# Antibody substitutions against a response regulator receiver domain

Our target is a response regulator receiver domain-containing protein from Caulobacteraceae, possibly one domain of a longer chain. The site we are looking at is a stretch of helices and neighboring loops, where acidic and basic side chains surround small hydrophobic patches.

Here is the target: MTGTTSPLAGPAVVLVEGDPAVTHAIEFAFGLEGLEVSSYPSGADTLASERPRAAGCLVVDYKLPDMDGLELLEQLRAKGVSAPAILIATNPRAVMRQRALAAGAPIVEMPLLNDGLLDTVKQALGAQPGPC

And here is our starting antibody Fv: VH: QVQLTESGPGLVAPSQSLSITCTVSGFKLTGRAVHWVRQPPGKGLEWLVVIFWNGGTMYNSALKSRLSISKDNSKSQVFLKMNSLQTDDTAMYYCARAYIMDYWGQGTTLTVSS VL: DIELTQSPATLSVTPGDSVSLSCRASQSVDNELHWYQQKSHESPRLLIKYATQLMSGIPSRFSGSGSGTDFTLSINSVETEDFGMYFCQQIDGEPLTFGGGTKLEIK

Numbering runs sequentially along each chain, and antibody residues are labeled heavy or light. Every structure and every verdict on binding comes from computation, not measurement. We compare each mutant with the parent, meaning the best design so far.

## Heavy Thr30→His/heavy Gly31→Val/light Asp92→Glu

Predicted binding is much weaker. In the parent, heavy Thr30 has no lasting contact, heavy Gly31 grazes target Glu74, Arg77 and Ala78, and light Asp92 forms a salt bridge with target Arg93. The mutant cannot be placed reliably, so we cannot tell which substitution matters.

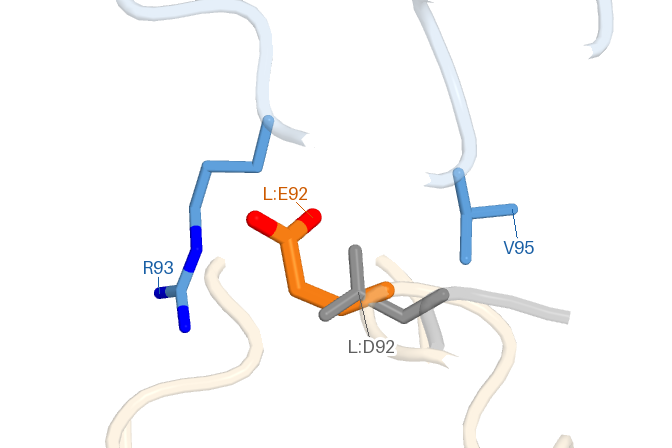
Light Asp92→Glu near target Arg93 and Val95, with the old side chain gray, the new one orange and the target blue. Throughout, dashed lines are the polar contacts of just the one model drawn; the description keeps to bonds found in a majority of the models.

## Heavy Gly56→Ser/light Asp30→Leu/light Gln53→Arg

This mutant is expected to be a far weaker binder. Heavy Gly56 ordinarily brushes target Ala102, light Asp30 lies near target Lys63 and Arg93, and light Gln53 rests against target Asp66. Arginine beside an aspartate sounds attractive, but no dependable complex emerges to test that idea.

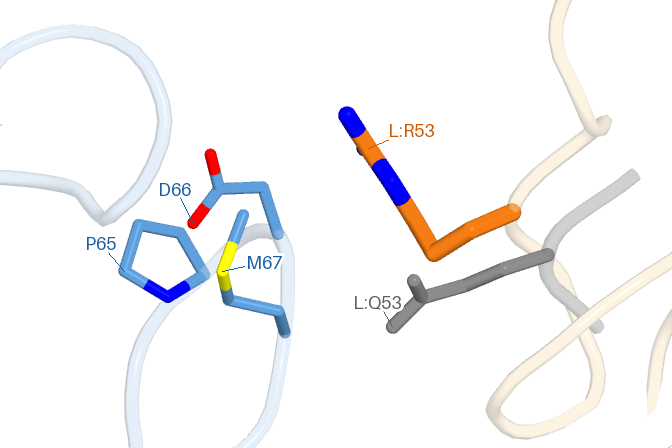
Light Gln53→Arg with target Pro65, Asp66 and Met67.

## Heavy Met58→Ser/light Ser28→Glu

The pair is predicted to impair binding severely. The parent has heavy Met58 against target Gln98 and a backbone hydrogen bond between light Ser28 and target Arg93. Serine may be too small to replace methionine's packing, though the mutant's placement is too uncertain to say.

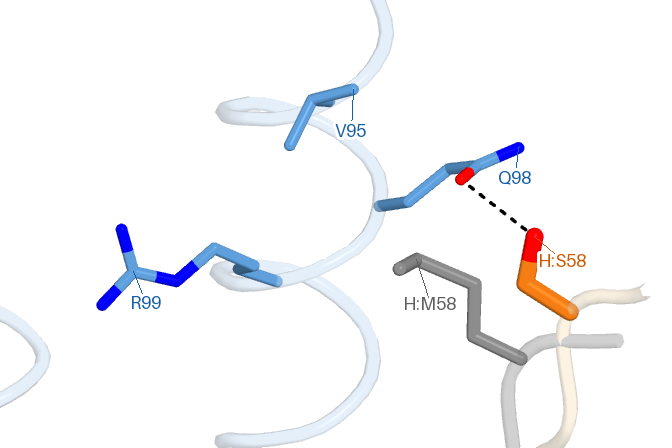
Heavy Met58→Ser with target Val95, Gln98 and Arg99.

## Heavy Ala98→Thr/heavy Ile100→Val/light Asp30→Glu

Here we get a much poorer predicted binder. Before the change, heavy Ala98 skims target Glu74, heavy Ile100 leans on target Glu71, and light Asp30 is at the interface's edge. These substitutions look modest, and without a trustworthy complex the result stays unexplained.

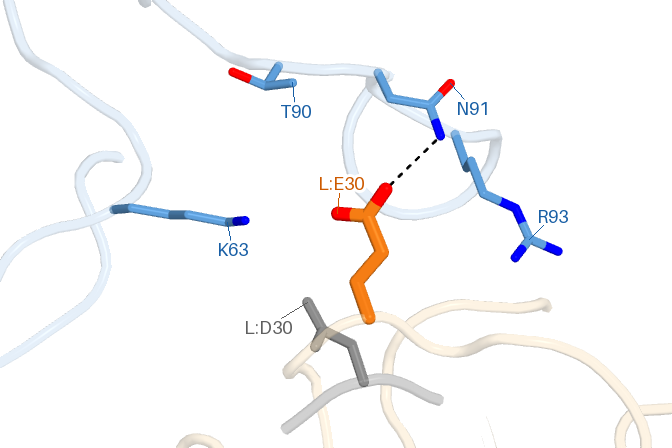
Light Asp30→Glu with target Lys63, Thr90, Asn91 and Arg93.

## Heavy Gly31→His/light Asn31→Asp/light Glu32→Ser

Predicted binding is weaker. Heavy His31 now reaches target Ala78, but light Asp31 loses asparagine's hydrogen bond to target Lys63, and light Ser32 gives up glutamate's hold on target Tyr62. Heavy Trp53 also leaves target Leu73, and the backbone hydrogen bond between heavy Tyr99 and target Glu74 disappears. The losses apparently outweigh the gains.

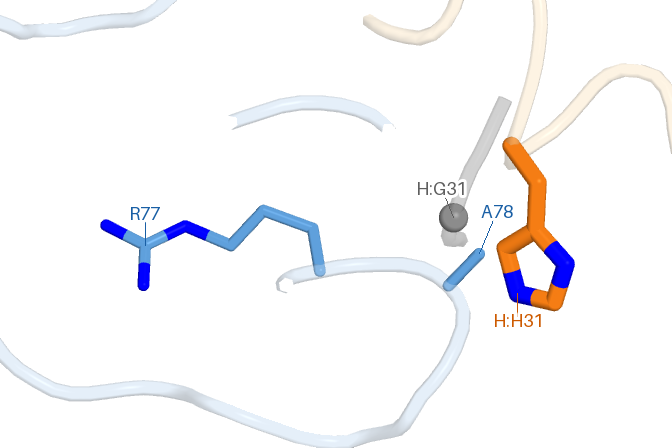
Heavy Gly31→His with target Arg77 and Ala78.

## Heavy Gly31→Leu/light Lys49→His/light Asp92→Glu

These substitutions are expected to hurt badly. Light Glu92 keeps the salt bridge to target Arg93, but light His49 loses lysine's bridge to target Glu71, as we might expect of a shorter, mostly neutral side chain. Heavy Leu31 adds no real contact, while heavy Trp53 slips off target Leu73 and Arg77.

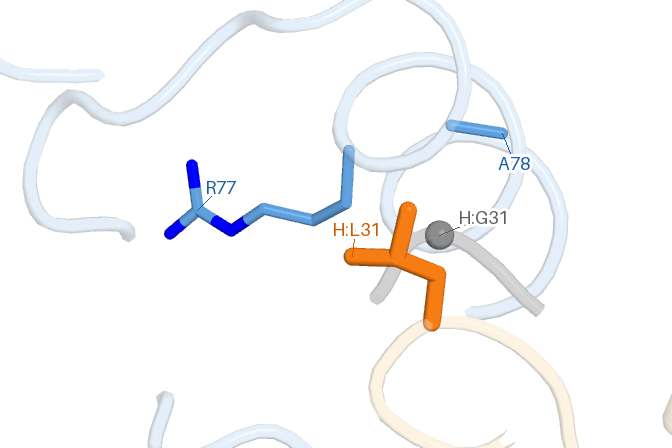
Heavy Gly31→Leu with target Arg77 and Ala78.

## Heavy Ile100→His/light Asp92→Ile

We see far weaker predicted binding. Histidine replaces the hydrocarbon resting on target Glu71, and isoleucine removes a charged partner for target Arg93. Either could matter, but the model finds no convincing arrangement.

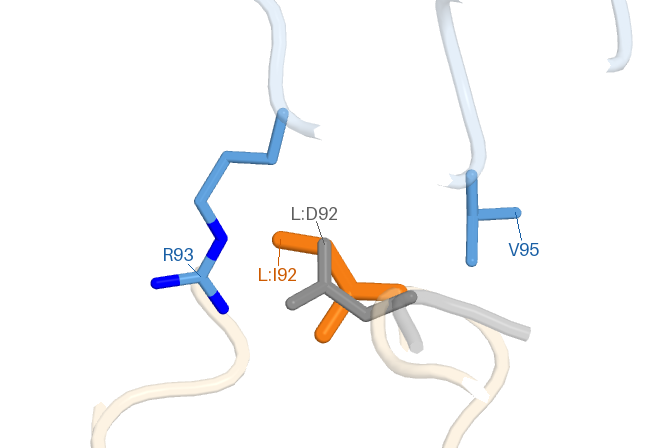
Light Asp92→Ile with target Arg93 and Val95.

## Heavy Gly56→Gln/light Asp92→Pro

This combination is predicted to impair binding sharply. Glutamine adds bulk near target Ala102, while proline constrains the light loop and cannot form a salt bridge with target Arg93. Those are only possible causes, since the docking is unresolved.

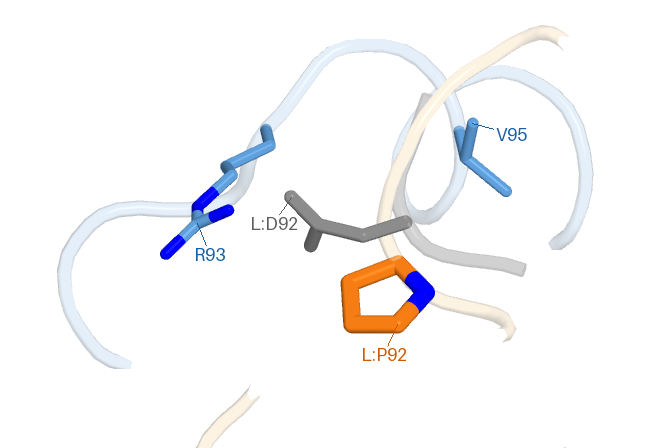
Light Asp92→Pro with target Arg93 and Val95.

## Heavy Gly31→Glu/heavy Ala33→Thr

The mutant is a poorer predicted binder. Heavy Glu31 meets target Ala78, and heavy position 33 still hydrogen bonds to target Glu74. Yet heavy Tyr99 loses its backbone bond to that glutamate, and heavy Trp53 again leaves target Leu73. That tryptophan contact has gone in every interpretable mutant replacing heavy Gly31, suggesting that a side chain there disturbs the fit.

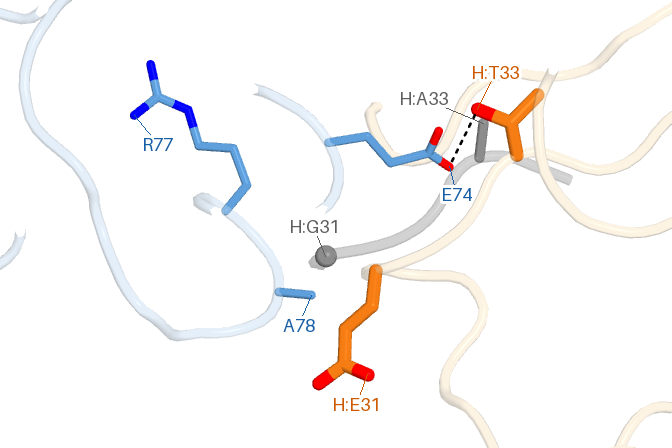
Heavy Gly31→Glu/heavy Ala33→Thr with target Glu74, Arg77 and Ala78.

## Heavy Ala33→Tyr/light Asp30→Ile/light Asp92→Glu

We expect a much weaker binder from this mutant. Tyrosine may crowd the backbone hydrogen bond between heavy position 33 and target Glu74, and isoleucine removes an acid near target Lys63 and Arg93. With no reliable structure, we cannot separate these from the lengthened light Glu92.

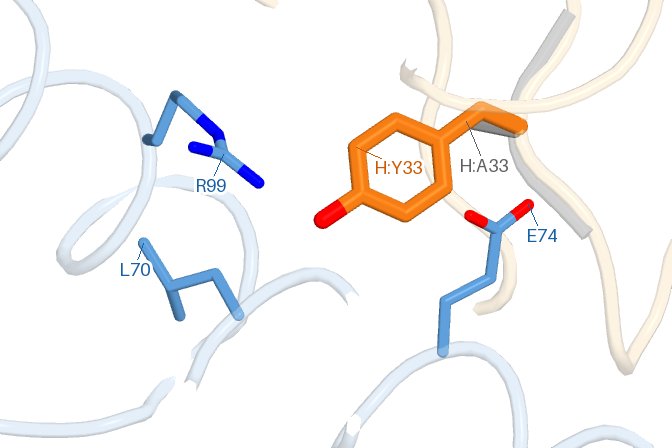
Heavy Ala33→Tyr with target Leu70, Glu74 and Arg99.

## Light Tyr50→Lys/light Asp92→Tyr

Predicted binding is essentially unchanged, and we keep the parent. Light Lys50 trades a hydrogen bond to target Asp68 for a salt bridge, but approaches the like charge of target Arg99. Light Tyr92 replaces the salt bridge to target Arg93 with packing and a hydrogen bond. So an acid is not indispensable there, at least in this pairing.

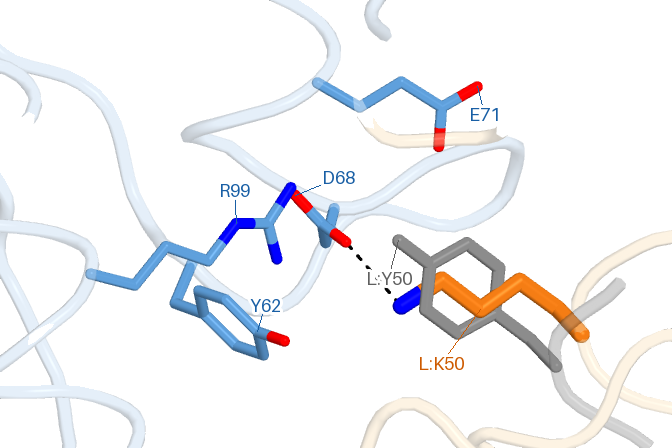
Light Tyr50→Lys with target Tyr62, Asp68, Glu71 and Arg99.

## Heavy Arg32→Pro/light Asp30→Glu

Predicted binding is stronger, and this mutant becomes the parent. Light Glu30 forms a salt bridge with target Arg93, which the shorter aspartate only grazed, and light Glu32 no longer sits close to the like charge of target Asp68. Heavy Pro32 gives up most of arginine's contact with target Glu74 and Ala78, but may stiffen its loop. Light Asp30→Glu also appeared in a much poorer predicted binder, so its companions matter.

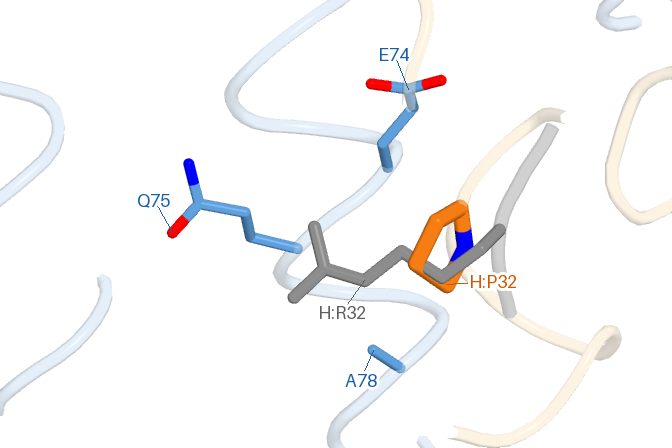
Heavy Arg32→Pro with target Glu74, Gln75 and Ala78.

## Heavy Phe52→Tyr/heavy Met58→Ile/light Ile91→Ser

Together these are predicted to improve binding, and we carry them forward. Heavy Tyr52 keeps target Ala102 and Ala103 but releases target Arg99. Heavy Ile58 adds target Ala102 to methionine's contacts with target Gln98 and Arg99. Where light Ile91 merely brushed target Val95, serine makes a backbone hydrogen bond with target Arg99.

Heavy Tyr99 also shifts from target Arg99 to hydrogen bond with target Asp68. The new fit seems to outweigh the contacts lost at heavy Ile100 and light Ser28, though no single substitution can take the credit.

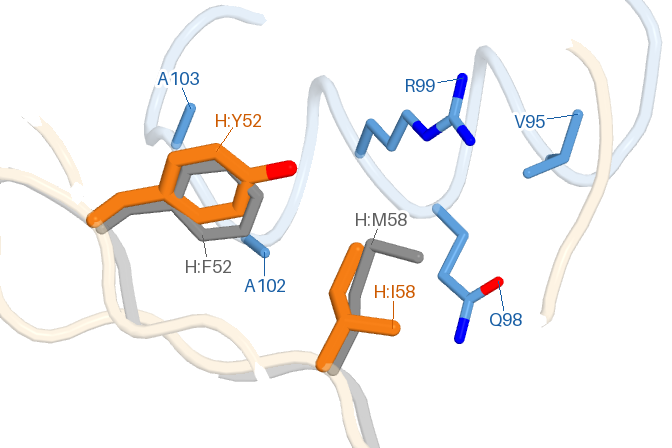
Heavy Met58→Ile/heavy Phe52→Tyr with target Val95, Gln98, Arg99, Ala102 and Ala103.

## Heavy Ile58→Met/light Asp92→Leu

This pair is expected to hurt greatly. It removes the isoleucine lying across target Gln98, Arg99 and Ala102, along with the salt bridge to target Arg93, and no credible complex results. Methionine served in earlier parents, which makes leucine the likelier cause.

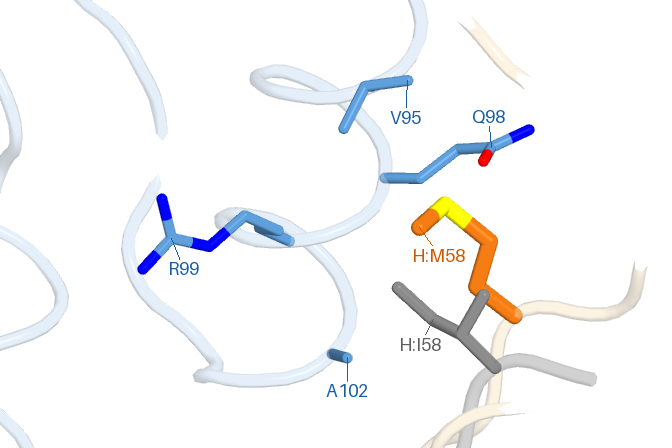
Heavy Ile58→Met with target Val95, Gln98, Arg99 and Ala102.

## What this target wants

Our best design carries heavy Arg32→Pro/heavy Phe52→Tyr/heavy Met58→Ile/light Asp30→Glu/light Ile91→Ser. Its modelled interface is confident, and its predicted binding is far stronger than at the start.

Here is its sequence: VH: QVQLTESGPGLVAPSQSLSITCTVSGFKLTGPAVHWVRQPPGKGLEWLVVIYWNGGTIYNSALKSRLSISKDNSKSQVFLKMNSLQTDDTAMYYCARAYIMDYWGQGTTLTVSS VL: DIELTQSPATLSVTPGDSVSLSCRASQSVENELHWYQQKSHESPRLLIKYATQLMSGIPSRFSGSGSGTDFTLSINSVETEDFGMYFCQQSDGEPLTFGGGTKLEIK

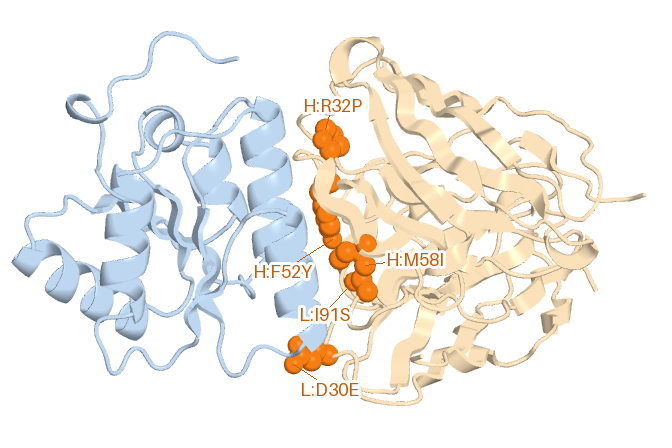
The final complex, with the target pale blue, the antibody pale orange and the changed side chains as orange spheres.

On the heavy chain, the predictions favor aromatic and hydrophobic packing against the helices. Heavy Trp53 covers target Leu70, Leu73 and Arg77, while heavy Tyr52 and Ile58 gather around target Ala102. Hydrogen bonds secure this patch: heavy Asn54 to the backbone of target Ala102 and Ala103, and heavy Ala33 and Tyr99 to target Glu74.

On the light chain, they favor matched charges and polar contacts. Light Glu30 and Glu32 end up paired with target Lys63, light Asp92 with target Arg93, and light Lys49 with target Glu71. Light Tyr50 hydrogen bonds to target Asp68 and Glu71, and light Ser91 and Gly93 make backbone bonds with target Arg99.

The predictions argue against replacing heavy Gly31 or Gly56, enlarging heavy Ala33, losing light Lys49, or putting glutamate, isoleucine, leucine or proline at light position 92. Each warning comes from combined substitutions, so treat it as a lead to test singly.